The chemical problem at this site is a greasy strip with charged edges. The target offers a helix face lined with small and branched nonpolar residues (A89, A92, V93, with V86 and I90 close by) beside a strand that adds V72. Around them sit acids (E70, D78, E88, E96) and two bases (K81, R97). A binder has to cover the strip without burying unpaired charge, and meet the rim with side chains that suit it.

The target is a DUF559 domain-containing protein from Sphingomonadales, and the sequence shown may be one domain of it. The binder is an 84-residue minibinder that lays two helices, helix 2 and helix 4, across the site. Nothing here has been made or tested in a laboratory: the structures and the binding outcomes alike are computed.

Target sequence: MSLPEVRLWRELRGSDLRFRRQHPAGPFVLDFYCPAAKLAIEVDGIAHDMGARSLRDEERSAFLKRRGIEMVRIAAGDVLKAPATVAEAIVAVCCERYG

Starting binder sequence: MSEEKGRRIIRIFFEALERGDHRRAIRRYIRELKRMSVEELRELLRMLKKEEEEEDSEFSSAAYAIAMFILRIMLRIKERREQQ

Here is the predicted structure of the unmutated complex.
């Protein structure tokens, strides 16, 4: 796991919700996943941001949509600037979806 | 709805973040966003992007990123509801 992912995980594992990291979803692996809210979170680094959209990205989106899973992306730099606040935002939106 | 309303919501949120009251600030922000229409949310997102790009911005880039992150998710949720 990258440094932004390590920092974010430390905050998420201490929260009131269960999060999974490196969660398998069919042929895909999700950086973080909240089962209660069906929300996947992907931390985008420079390498990820440099990639063009692909058929695999479209396949992943369709796969998650069929299962009711919402996926959101957040930049690695934003995570590093305020990991605790990002985690609190993630928990809050998960609670909005779950409850 | 008016730019003044959107600016007030954002200012209240950012000032609370600066005080360290993050959980309460985030909950209040989400509550305000839930009252807004899809069109109003899109306008707020455009405003935030513009202000983030300004060199003399009063608030940090991290604050803007967090506000837009939450807003994008709430907008997506509301858009899905209107299409069903």
């Amino acid at each position: 796991m990258s440094l932004p992912e390590v920092r974010l995980w430390r905050e998420l594992r201490g929260s009131d919700l269960r999060f999974r990291r490196q969660h398998p979803a069919g042929p895909f692996v999700l950086d973080f996943y909240c089962p209660a809210a069906k929300l996947a979170i992907e931390v985008d680094g420079i390498a990820h941001d440099m990639g063009a959209r692909s058929l695999r990205d479209e396949e992943r989106s369709a796969f998650l949509k069929r299962r009711g899973i919402e996926m959101v992306r957040i930049a690695a730099g934003d995570v590093l600037k305020a990991p605790a606040t990002v985690a609190e935002a993630i928990v809050a939106v998960c609670c909005e979806r779950y409850g | 709805m008016s730019e003044e309303k959107g600016r007030r919501i954002i200012r209240i949120f950012f000032e609370a973040l600066e005080r360290g009251d993050h959980r309460r600030a985030i909950r209040r922000y989400i509550r305000e966003l839930k009252r807004m229409s899809v069109e109003e949310l899109r306008e707020l997102l455009r405003m935030l992007k513009k202000e983030e790009e300004e060199e003399d911005s009063e608030f940090s880039s991290a604050a803007y990123a967090i506000a837009m992150f939450i807003l994008r998710i709430m907008l997506r949720i509301k858009e899905r509801r209107e299409q069903q």

In the starting model, the binder's helix 2 places H22, I26, I30 and K34 along the target helix. Its helix 4 places I66, F69, I70 and I73 over the nonpolar strip, with S61, A62 and A65 towards K81 and D78, and R76 towards E70. Each trial changes the parent sequence, meaning the best design so far.

## Trial 1: S61→E

After S61→E, the binder is predicted to hold on to the target more loosely than the parent sequence does. The starting sequence stays the parent. Binder S61 hydrogen-bonds to target K81, and E61 replaces that with a salt bridge to the same lysine. Elsewhere I30 gains contact with V93, but A62 no longer touches K81 and M74 no longer touches E96. The new charge pair probably does not repay what is lost around it.

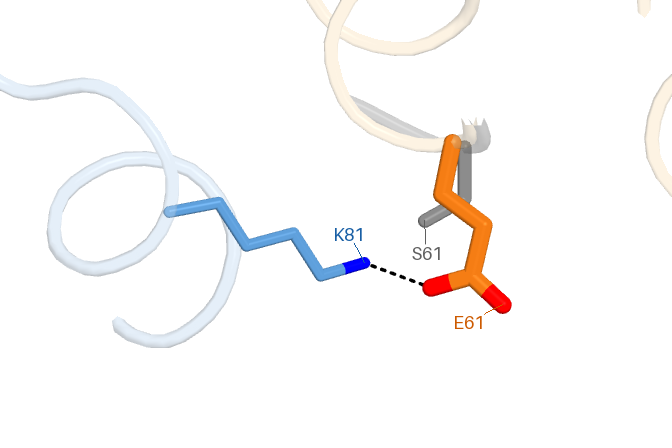
Close-up of S61→E, with the old side chain in gray, the new one in orange and target residue K81 in blue. Throughout, dashed lines are the polar contacts of just the one model drawn; the discussion ignores those that don't recur across predictions.

## Trial 2: A65→Y

Against the parent sequence, A65→Y is predicted to leave a much poorer binder, so the parent is unchanged. Binder A65 is a small residue on helix 4 that rests against target D78. With Y65 the model settles on no binding position it can trust, so there are no new contacts to read. A likely reason is size: a large aromatic ring has to fit where a single methyl group sat.

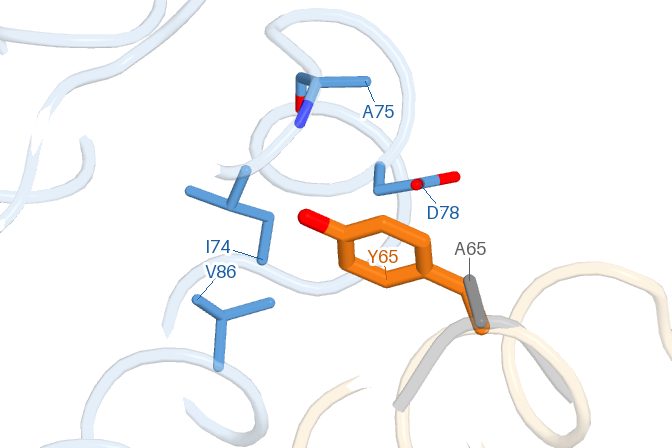
Close-up of A65→Y, with the variant laid onto the earlier design's pose and target residues I74, A75, D78 and V86 drawn.

## Trial 3: I26→W

The binder is changed by I26→W, and the predicted consequence for binding is severe impairment. The replacement is not carried forward. Binder I26, on helix 2, lies against target E88 and A89. The W26 variant has no reliably modelled placement, so its contacts are unknown. The indole is much bulkier than isoleucine and may simply be too large for this part of the helix pairing.

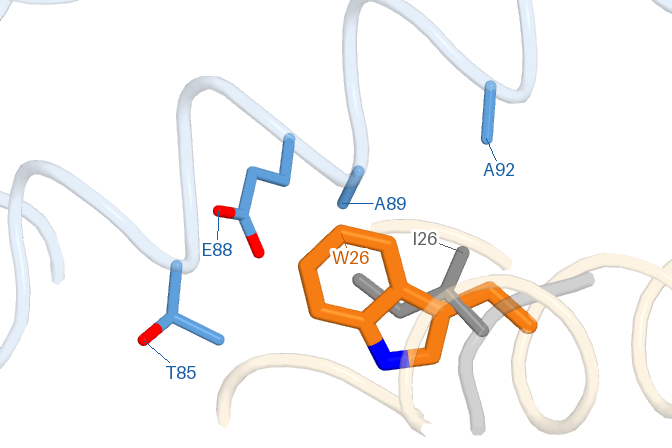
Close-up of I26→W, with target residues T85, E88, A89 and A92 drawn.

## Trial 4: I66→K

With I66→K, the binder is expected to hold on to the target far more loosely than the parent sequence does, and the parent stays in place. Binder I66, on helix 4, covers target T85 and V86. Once K66 is there, the model cannot place the binder with confidence. Lysine puts a positive charge where a nonpolar side chain met V86, which is a plausible cause.

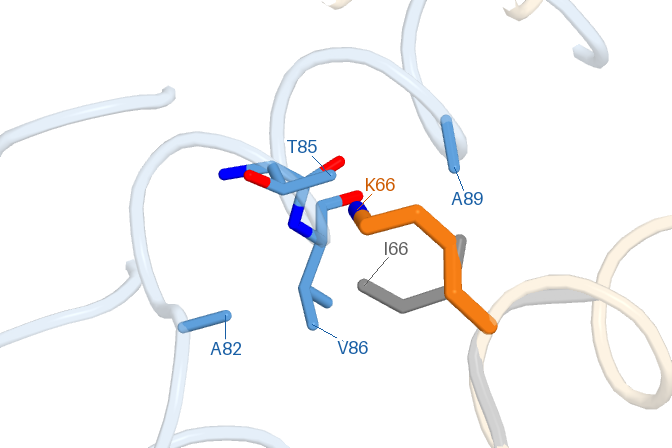
Close-up of I66→K, with the variant laid onto the earlier design's pose and target residues A82, T85, V86 and A89 drawn.

## Trial 5: K34→Q

Against the parent sequence, K34→Q is predicted to leave a poorer binder, and the parent keeps its lysine. Binder K34, on helix 2, touches target E96 and forms a salt bridge with it. Q34 still touches E96 and hydrogen-bonds to it, but glutamine is neutral. The lost charge pairing is the likely difference.

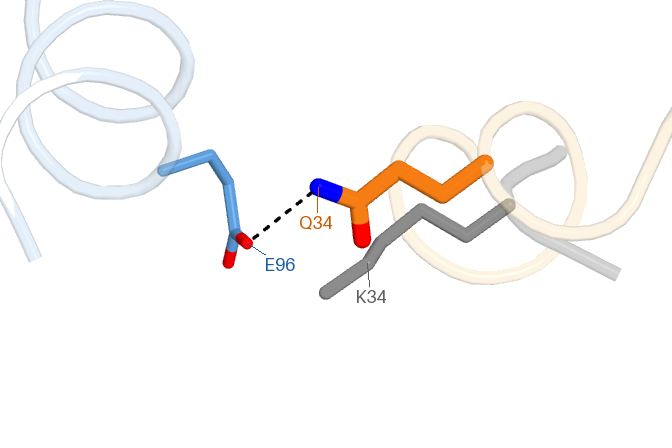
Close-up of K34→Q, with target residue E96 drawn.

## Trial 6: R23→V

The binder is changed by R23→V, and what the model expects for binding is impairment. The parent sequence stands. Binder R23, on helix 2, makes only slight contact with target E88, whereas V23 rests firmly against it. Away from the replacement, R76 loses its packing against E70. More contact is not better here, perhaps because valine offers an acid nothing to pair with.

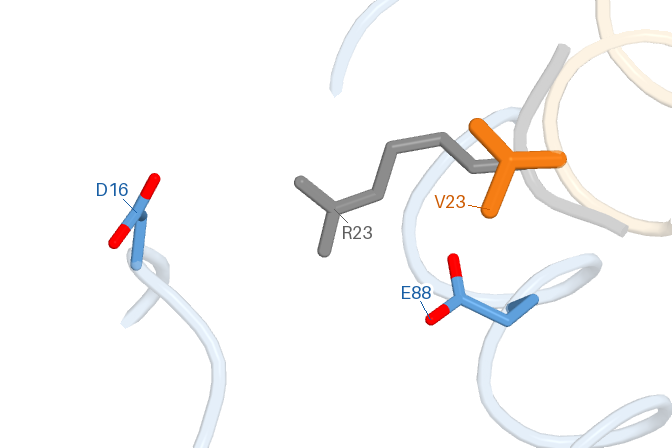
Close-up of R23→V, with target residues D16 and E88 drawn.

## Trial 7: I70→L

After I70→L, the binder is predicted to hold on to the target far more loosely than the parent sequence does, so I70 stays. This binder residue, on helix 4, sits against target A89 and V93. The model has no dependable position for the L70 variant. Leucine is as greasy as isoleucine and the same size, so only the branching differs. The side chain's shape may matter here, but the contacts do not explain so large a drop.

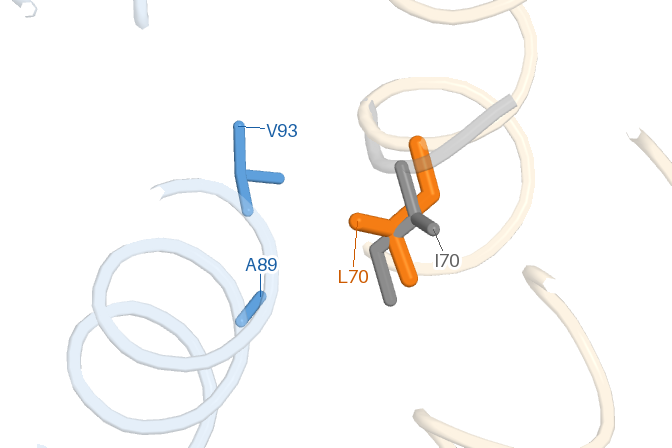
Close-up of I70→L, with target residues A89 and V93 drawn.

## Trial 8: R76→F

Against the parent sequence, R76→F is predicted to leave a poorer binder, and it is not kept. Binder R76, on helix 4, packs against target E70, forms a salt bridge with it and hydrogen-bonds to the backbone of M71. F76 keeps only the packing. H22 also loses its packing on T85 and M74 its contact with E96, while R80 moves away from the like charge of R97. Phenylalanine cannot answer the charge of E70, which probably accounts for part of the loss.

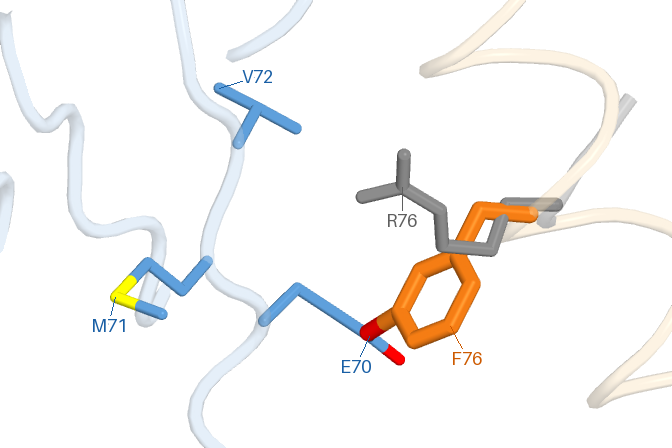
Close-up of R76→F, with target residues E70, M71 and V72 drawn.

## Trial 9: R23→W

The binder is changed by R23→W, with no net effect on predicted binding, and the parent sequence is retained. Where binder R23 only grazes target E88, W23 lies against V91 and A92. I30 gains V93, but M74 loses E96 and I77 loses R97; R80 also moves away from R97. The nonpolar contact won by the tryptophan may be offset by the contacts lost elsewhere.

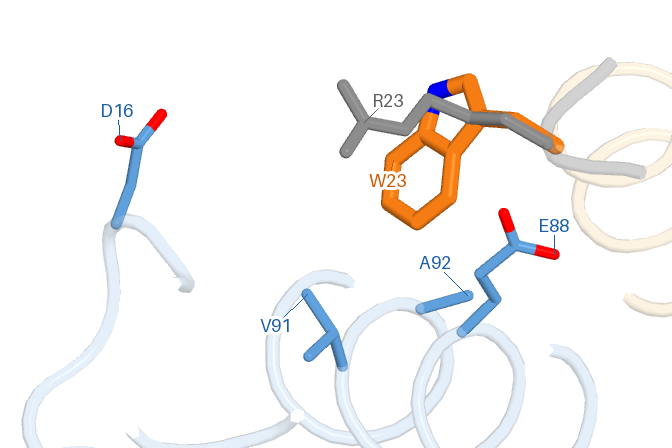
Close-up of R23→W, with target residues D16, E88, V91 and A92 drawn.

## Trial 10: I66→T

With I66→T, the binder is modelled as holding on to the target far more loosely than the parent sequence does. I66 remains in the parent. It is the binder residue that covers target T85 and V86, and T66 leaves the model without a trustworthy placement. Threonine is branched like isoleucine but smaller and more polar. As with K66, the loss of nonpolar cover is a reasonable explanation.

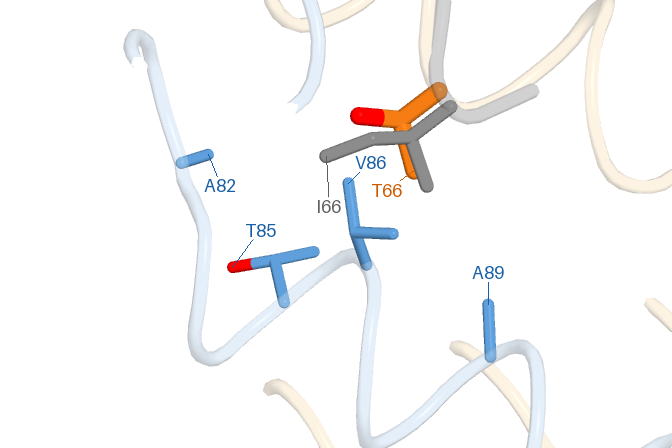
Close-up of I66→T, with target residues A82, T85, V86 and A89 drawn.

## Trial 11: F69→Y

Against the parent sequence, F69→Y is predicted to leave a much poorer binder, and the parent does not change. Binder F69, on helix 4, nestles among target V72, A89 and I90. The Y69 variant has no confidently modelled position. Tyrosine differs from phenylalanine by one hydroxyl group, and that polar group probably sits badly among nonpolar neighbors.

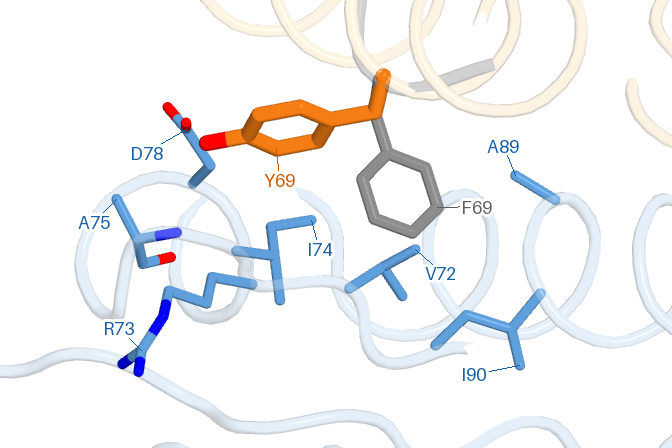
Close-up of F69→Y, with the variant laid onto the earlier design's pose and target residues V72, R73, I74, A75, D78, A89 and I90 drawn.

## Trial 12: I30→R

The binder is changed by I30→R, and the predicted result for binding is severe impairment. The parent keeps I30, a helix 2 residue that touches target A92 and E96. R30 might have been expected to pair with E96, yet the model finds no placement to rely on. The cost of bringing a charge up against nonpolar A92 may outweigh any such pairing.

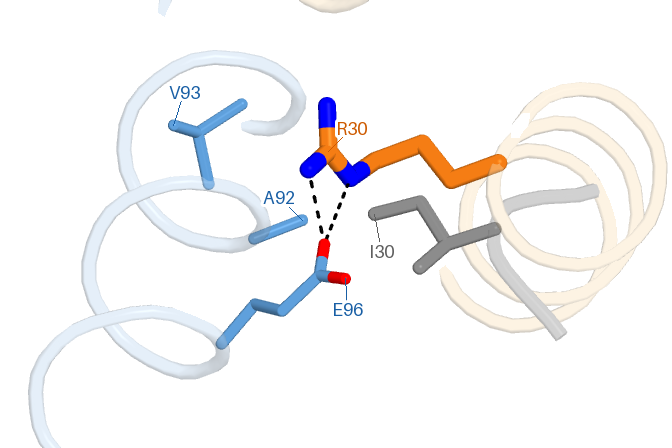
Close-up of I30→R, with target residues A92, V93 and E96 drawn.

## Trial 13: H22→Y

After H22→Y, the binder is predicted to hold on to the target more loosely than the parent sequence does, and H22 stays. This binder residue, on helix 2, packs against target T85 and hydrogen-bonds to it. Y22 loses the hydrogen bond and hardly meets T85 at all. Losing both contacts fits the weaker prediction.

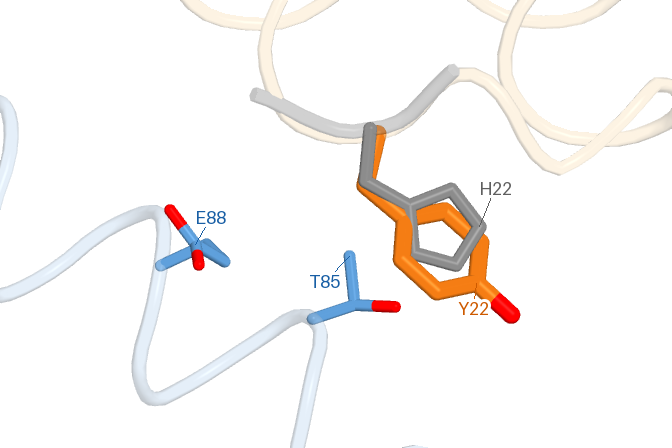
Close-up of H22→Y, with target residues T85 and E88 drawn.

## Trial 14: H22→P

Against the parent sequence, H22→P is predicted to leave a far better binder, and the sequence with P22 becomes the new parent. P22 gives up the hydrogen bond to target T85 but still packs against it, and binder F69 gains contact with V93. Keeping the packing may be what separates P22 from Y22. These modest changes do not by themselves explain so large a gain.

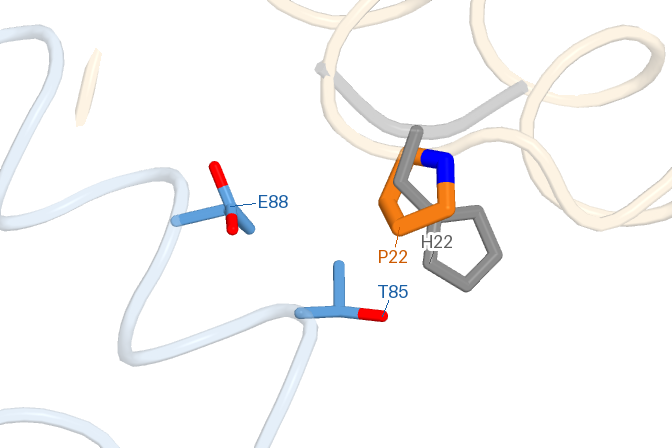
Close-up of H22→P, with target residues T85 and E88 drawn.

## Trial 15: S61→P

The binder, now carrying P22, is changed by S61→P, and the expected outcome for binding is severe impairment. The parent keeps S61. Its hydrogen bond to target K81 disappears, and P61 makes no lasting contact with the target. F69 also loses V93. Proline's side chain has no polar group to offer K81, which likely contributes.

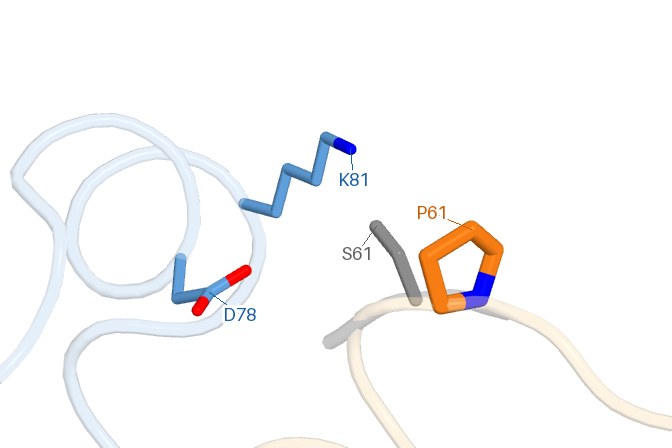
Close-up of S61→P, with target residues D78 and K81 drawn.

## Trial 16: F69→L

With F69→L, the binder is predicted to hold on to the target more tightly than the parent sequence does, and L69 joins P22 in the parent. Binder F69 touches target V72, I74, A89, I90 and V93; the smaller L69 keeps V72, A89 and V93. I73 gains L39, while K34 loses its packing on E96. Leucine stays fully nonpolar, unlike tyrosine, and its smaller size may let the neighboring I73 settle better.

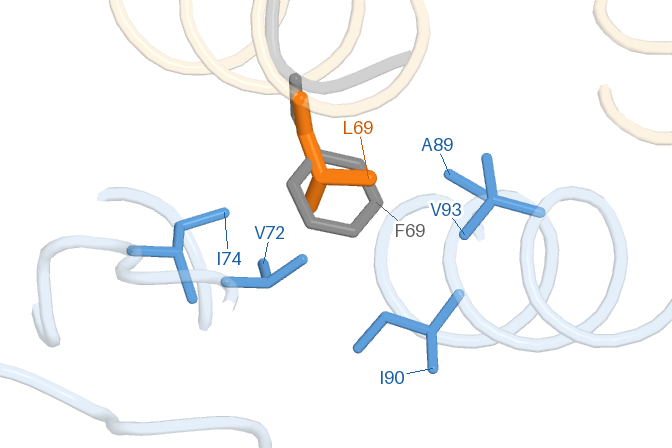
Close-up of F69→L, with target residues V72, I74, A89, I90 and V93 drawn.

## The resulting design

The best design carries H22→P and F69→L, and is predicted to bind far better than the starting sequence.

Final binder sequence: MSEEKGRRIIRIFFEALERGDPRRAIRRYIRELKRMSVEELRELLRMLKKEEEEEDSEFSSAAYAIAMLILRIMLRIKERREQQ

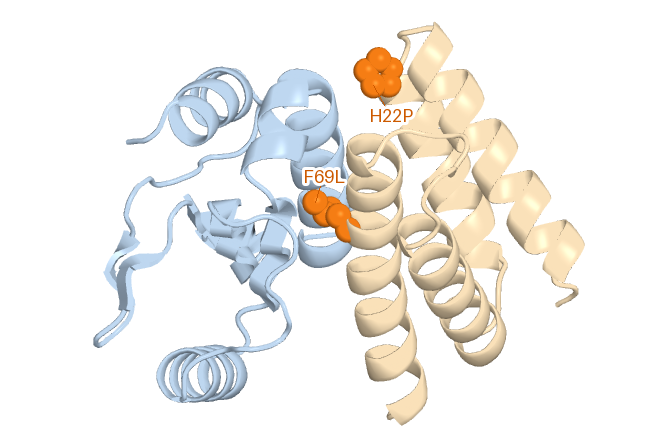
The whole final complex, with the target in pale blue, the binder in pale orange and the side chains that differ from the start as orange spheres.

## What this target wants from a binder

The predictions favor a nonpolar core on the binder's helix 4. Position 66, over T85 and V86, favors isoleucine over lysine or threonine. Position 69, facing V72, A89 and V93, favors a purely nonpolar side chain: leucine is preferred to phenylalanine, though only tested with P22 present, and tyrosine is disfavored. Position 70, against A89 and V93, favors isoleucine even over leucine. On helix 2, isoleucine is favored at 26 over tryptophan and at 30 over arginine.

The rim calls for matched charge. Lysine at 34 suits E96 and arginine at 76 suits E70; neutral replacements at either are predicted to cost binding. At 61, near K81 and D78, serine is favored over both glutamate and proline. At 65, beside D78, alanine is favored over tyrosine.

Position 22 favors proline, which keeps its packing on T85, although the size of that benefit is unexplained. Position 23 is more forgiving: tryptophan does about as well as arginine, but valine does worse. The things to avoid are charge or added polarity in the nonpolar strip, bulk at 26 and 65, and the loss of a charged partner for E70 or E96.